Side-chain changes in a nanobody designed against octopus profilin

The target was profilin from octopus, a member of a family of small actin-binding proteins. Its sequence, which may represent a single domain, was: MHDIVFVPIGYLTKTVAWKKWLHHVVKKLRNWELKEGAIVCKNGNVIAVSHQFHINMNEFKEIICCFVYQDVEMVSLMGITYCIKSISDSQLVAFNGKHYLIVSQTESMFIFFKCTTRLKSILVADWLKKTAQKIQERHY

The site comprised a largely hydrophobic helical face and adjoining loops and strands bearing polar and charged side chains. The starting binder was a nanobody of 113 residues: EVQLVESGGGVVQPGGSLRLSCVASRIISDLSWYAWYRQTPGNQRDWLATILDPSSPKYADSVKGRFTVSRDNAKNTVYLQMNSLRPEDTALYYCRDVIYLYWGQGTLVTVSS

Modelled complex:
Amino acid sequence: MHDIVFVPIGYLTKTVAWKKWLHHVVKKLRNWELKEGAIVCKNGNVIAVSHQFHINMNEFKEIICCFVYQDVEMVSLMGITYCIKSISDSQLVAFNGKHYLIVSQTESMFIFFKCTTRLKSILVADWLKKTAQKIQERHY
Amino acid sequence: EVQLVESGGGVVQPGGSLRLSCVASRIISDLSWYAWYRQTPGNQRDWLATILDPSSPKYADSVKGRFTVSRDNAKNTVYLQMNSLRPEDTALYYCRDVIYLYWGQGTLVTVSS
């Protein structure tokens, strides 16, 4: 059985591998009401998306500022403003009245997911925190 | 892949000044995003100053008006100018790449009579 945190590498390009991984995760975690996901490189390039995703430079900078200052109350993504509910060095969780946005970072990337309920956001956040640690340990 | 090397630390009397440098091993793009931190024994690293182009630099209240962060992209170097130093500024000073999350080794600043 494939571990859903394991990223296949080797004979695939990084972009193809991350797109496959993201698609697999969204499909496997549908029970957690995981709606959308994206992977963005630290240079601002979007590596993989599950559907419609874009991030402009101002939004990218806002994400970085959230992690640096950790006293920021709001963050925007795709023109939607979210209230930050929790933040640490590696993860933020925010809510816009409808969806929870969960963002984790490693040295190389940001990983974004959305879900709909508070209870499921807690599960997704915990899972993603552990997954990002494994990604970081493997120096992806 | 980025290595950060701080320098410029040393011993200085209260009221004195020091300029710290942080050199990055790779060419820094025009979007050079760095922060300075310091750490005393037994404590977490405290944020001091951030330079995130094109925004104006930001400073912690404890150093505002005394410290200035700047950079020279041609030299891949970020600076921290520290003026009016106090004994409580004694610490190990780190620069950090806030995009890629790299830390330098640190440079020691001692402010004492």

All structures and binding effects were computed, and none of the binders was made or tested. Residues are numbered sequentially along each chain, not by an antibody scheme.

In the starting model, binder L31 and W33 in CDR1 together covered target M57, F60, K61 and I64, while binder W47, T50 and K58 gathered around target Y69. CDR3 residues 98 to 101 met target V68, K42, Q105 and E107. Each round mutated the best design so far, called the parent sequence.

In the first round, the predicted effect of Y100M in CDR3 was a decrease in binding. The tyrosine had rested against target K42, whereas the methionine variant could not be placed reliably. A flexible chain may have been a poor substitute for a flat ring against the lysine, and the tyrosine was retained.

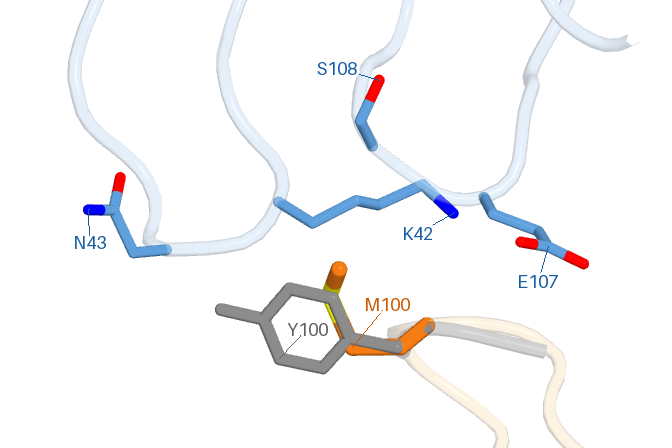
Y100M laid onto the earlier pose near target K42, N43, E107 and S108, with the old side chain gray, the new one orange and target residues blue. These views use one predicted model apiece and draw its polar contacts as dashes; the description keeps to bonds found in a majority of the models.

Against the parent sequence, I99V in CDR3 likely won on predicted binding. Both residues lay against target K42 and hydrogen-bonded to it through the backbone, so these contacts did not explain the benefit of a branched side chain one carbon smaller. The mutation was carried forward.

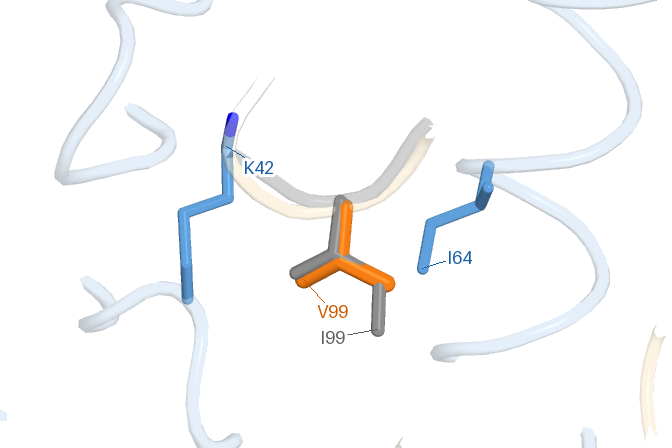
I99V with target K42 and I64.

The third round evaluated S29F in CDR1, and this binder was expected to bind far more weakly than its parent. Serine had only grazed target N43, and phenylalanine left no dependable pose. The bulky ring may have crowded the interface edge or disturbed the loop, and it was discarded.

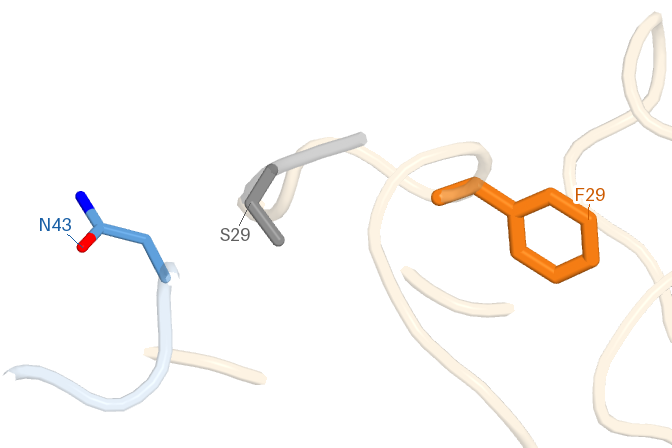
S29F laid onto the earlier pose beside target N43.

For K58R in CDR2, the computed change in binding was an increase. Arginine preserved the lysine's contact with target Y69 and added a salt bridge to target D71. Its longer reach and broad guanidinium group probably let it engage the ring and the carboxylate together. R58 entered the parent sequence.

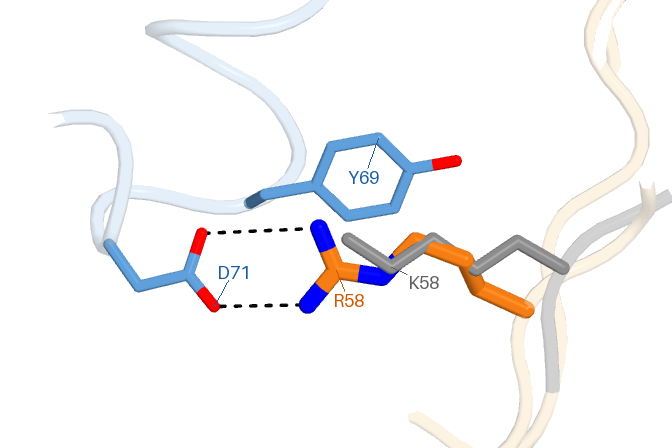
K58R with target Y69 and D71.

Compared with that parent, L52G in CDR2 together with L101R in CDR3 likely came out ahead in modelled binding. Position 52 gave up marginal contacts with target C65 and Y69, and position 101 stayed against target Q105 but left E107. Elsewhere, binder L31 gained target I64 and binder W33 gained target V68, while framework W47 lost target Y69. The nanobody may have settled differently on the helix, but neither mutation could be credited alone. Both were kept.

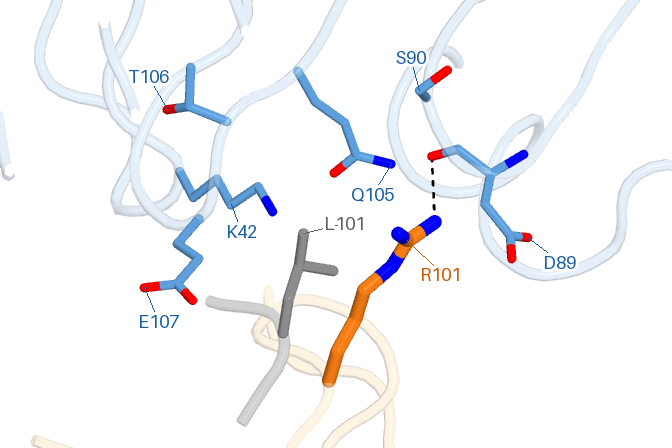
L101R with target K42, D89, S90, Q105, T106 and E107.

Y100N was evaluated next and was predicted to bind much more weakly than the parent sequence. Where tyrosine had packed against target K42, asparagine merely brushed K42 and E107, and binder V99 lost a contact it had by then formed with target I64. The small polar amide probably offered too little packing surface and was rejected.

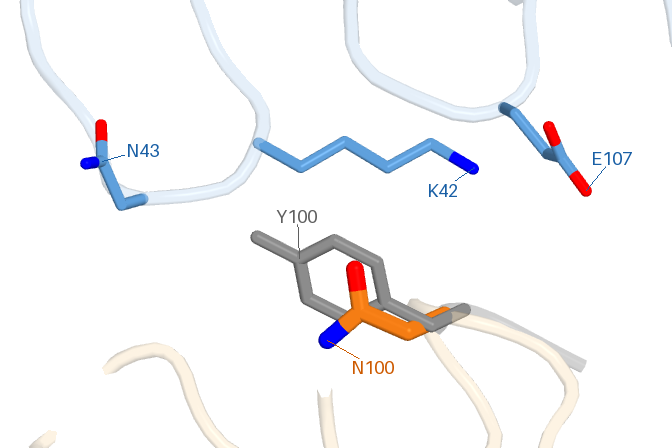
Y100N with target K42, N43 and E107.

The predicted effect of R101P in CDR3 was a large decrease in binding. Arginine had lain against target Q105, but no reliable complex emerged with proline. Because proline restricts the backbone and lacks an amide hydrogen, it may have distorted the loop. Arginine remained.

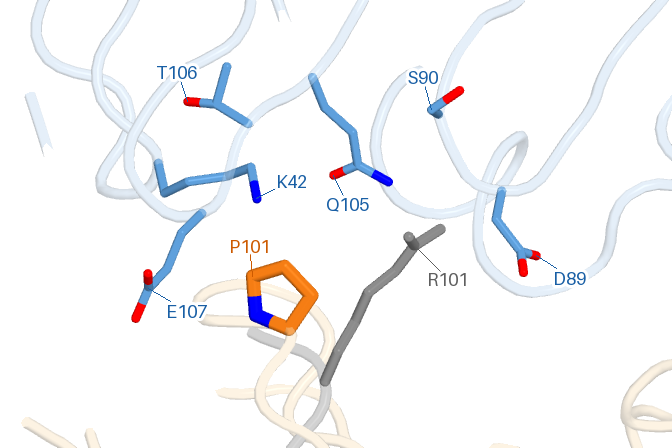
R101P with target K42, D89, S90, Q105, T106 and E107.

Against the parent sequence, D53A in CDR2 likely tied on computed binding. The aspartate's glancing contact with target K61 disappeared, as did the contact between binder V99 and target I64. The acidic group apparently contributed little despite the nearby lysine, and the parent was unchanged.

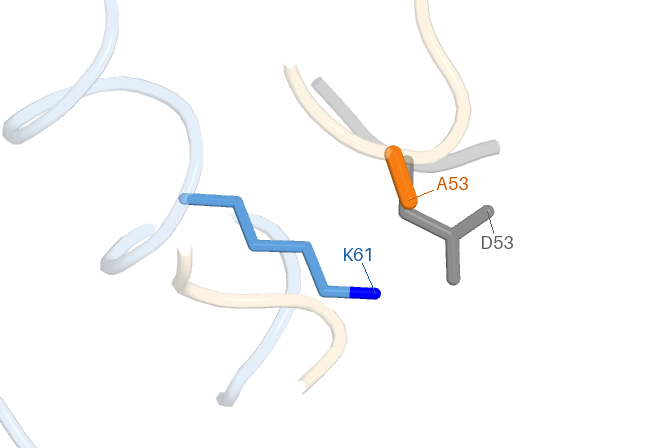
D53A with target K61.

The ninth round evaluated Y100W, which was predicted to bind more strongly than its parent. Tyrosine had engaged only target K42, whereas tryptophan spread across target C41, K42, N43 and S108. Given the results with methionine and asparagine, this suggested a preference for a broad aromatic surface, which the larger indole supplied. W100 was adopted.

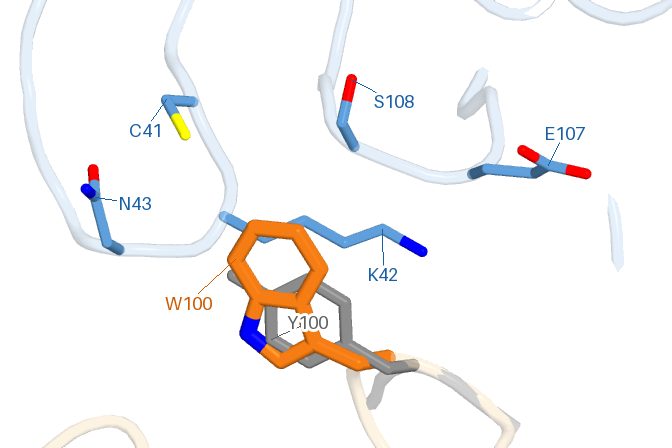
Y100W with target C41, K42, N43, E107 and S108.

For I28N in CDR1, the modelled change in binding was a steep decrease. Neither residue touched the target consistently, yet binder W33 lost target K61 and binder V99 lost target I64. The effect was presumably indirect, with the hydrophobic isoleucine perhaps supporting the shape of CDR1. Isoleucine was retained.

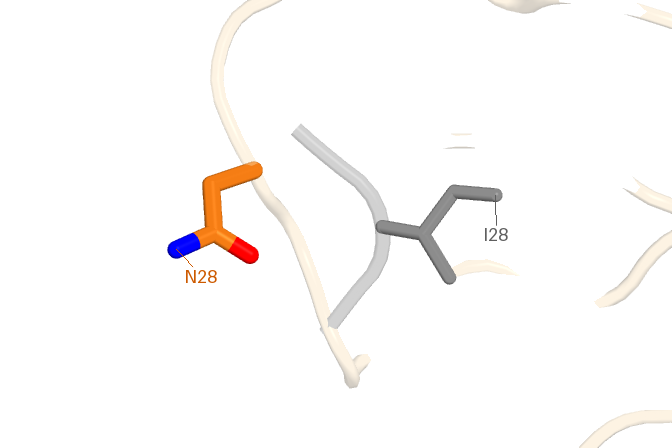
I28N with the old binder laid onto the new pose and no target residue close enough to be drawn.

Relative to the parent sequence, W33F in CDR1 likely drew level in predicted binding. Phenylalanine kept the contacts with target I64, C65, V68 and Y69 but lost target K61, which gained a backbone hydrogen bond with binder D30. The smaller ring seemed sufficient for the hydrophobic patch, but without an advantage it was not adopted.

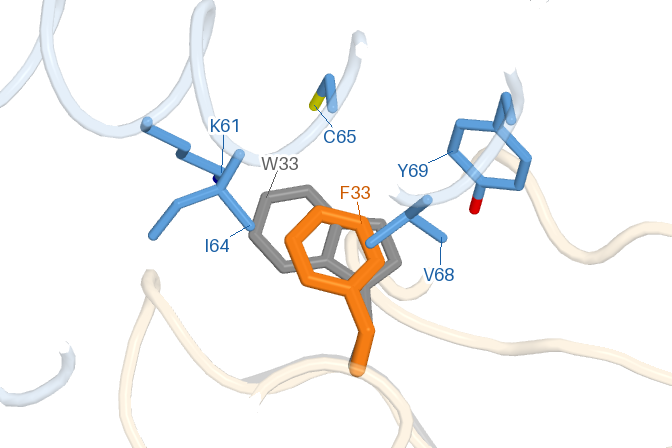
W33F with target K61, I64, C65, V68 and Y69.

P54D in CDR2 and W100R in CDR3 were evaluated together, and the variant was expected to bind far more weakly than its parent. Position 54 had no stable target contact before or after. Arginine replaced the tryptophan's broad packing with faint contacts to target K42, N43 and E107, and binder V99 lost target I64, although binder D53 gained a salt bridge to target K61. Lost packing and a positive charge near target K42 were plausible causes, but removing the proline could also have mattered. Both mutations were dropped.

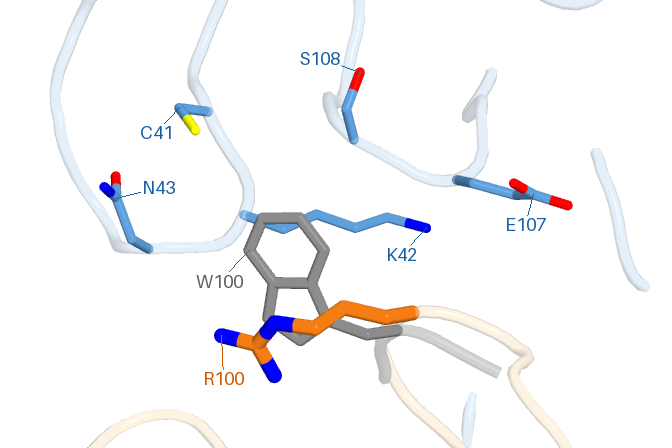
W100R with target C41, K42, N43, E107 and S108.

The computed effect of L31Y in CDR1 with R58F in CDR2 was a large decrease in binding. Leucine had nestled among target N43, M57, F60, K61 and I64, and arginine had engaged target Y69 and D71. The variant had no trustworthy pose. Tyrosine may have been too bulky, and phenylalanine cannot form a salt bridge, but their effects could not be separated. Neither was kept.

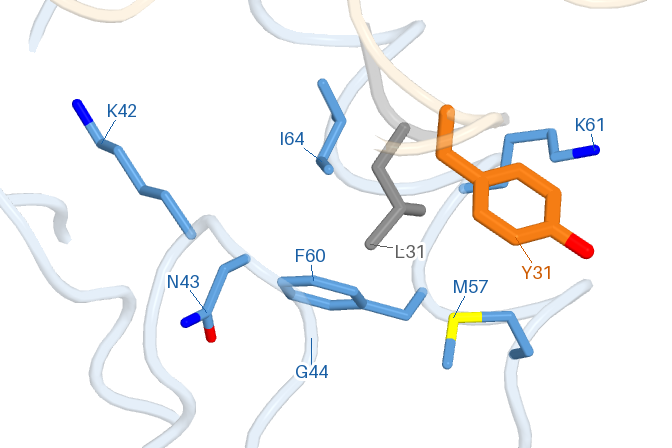
L31Y laid onto the earlier pose among target K42, N43, G44, M57, F60, K61 and I64.

Set against the parent sequence, D53P in CDR2 likely tied on modelled binding. Aspartate now had no persistent target contact, and proline only skimmed target K61. As with alanine, the position appeared tolerant, and the parent stood.

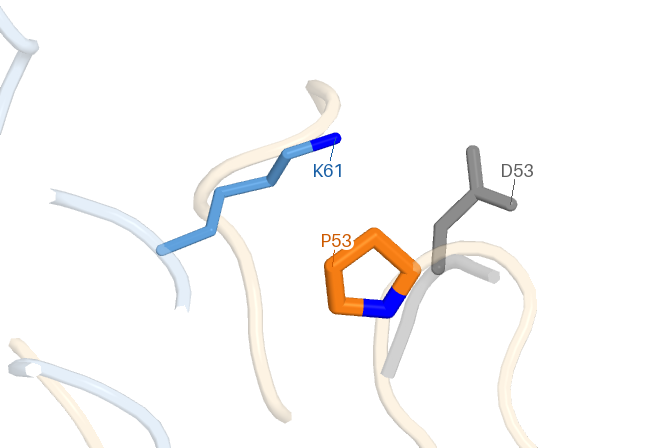
D53P with target K61.

W33E was then evaluated and was predicted to bind far more weakly than the parent sequence. Tryptophan had covered target K61, I64, C65, V68 and Y69, while the glutamate variant could not be positioned with confidence. Since phenylalanine had been tolerated, the likely problem was exchanging a ring for a charge on a mostly nonpolar surface. Tryptophan stayed.

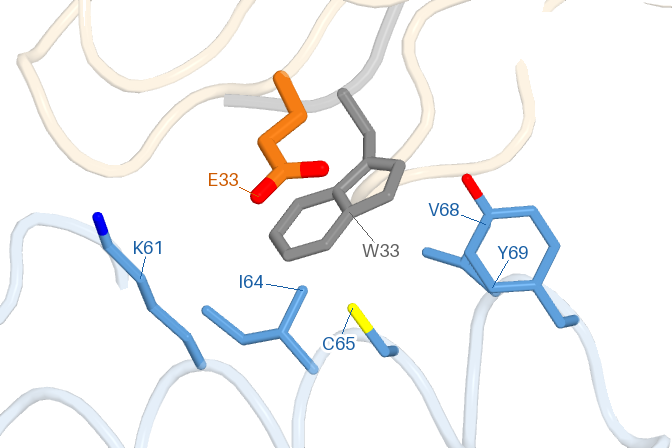
W33E laid onto the earlier pose against target K61, I64, C65, V68 and Y69.

The best design was therefore that of the ninth round, carrying L52G, K58R, I99V, Y100W and L101R. It was predicted to bind far better than the starting nanobody, with moderate confidence in the modelled interface. Its sequence was: EVQLVESGGGVVQPGGSLRLSCVASRIISDLSWYAWYRQTPGNQRDWLATIGDPSSPRYADSVKGRFTVSRDNAKNTVYLQMNSLRPEDTALYYCRDVVWRYWGQGTLVTVSS

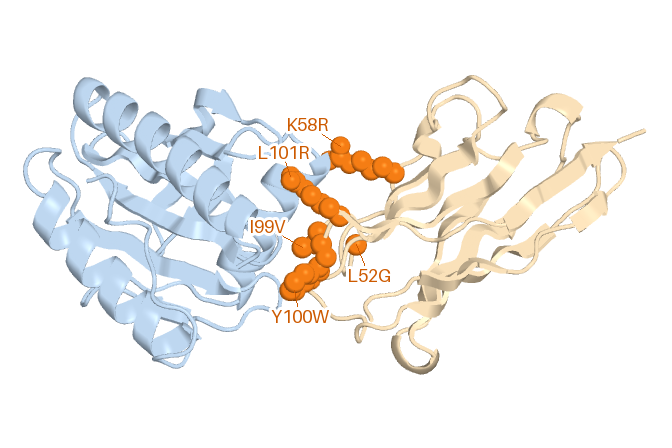
The whole final complex, with the target pale blue, the binder pale orange and side chains that differ from the start as orange spheres.

Overall, the predictions favored hydrophobic coverage of the target helix, provided by leucine at binder position 31 and an aromatic ring at 33, with support from binder T50 and V98. They preferred arginine to lysine at 58, where it reached target Y69 and D71. In CDR3 they favored valine at 99, with its backbone bond to target K42, and tryptophan at 100 across target C41, K42, N43 and S108. Binder G52 and R101 were favored only as a pair, and R101 sat near the like charge of target K42. Binder position 53 tolerated change without benefit. The predictions argued against phenylalanine at 29, an acidic residue at 33, nonaromatic residues at 100, proline at 101 and L31Y combined with R58F. They also disfavored asparagine at 28, even though that position made no steady contact with the target.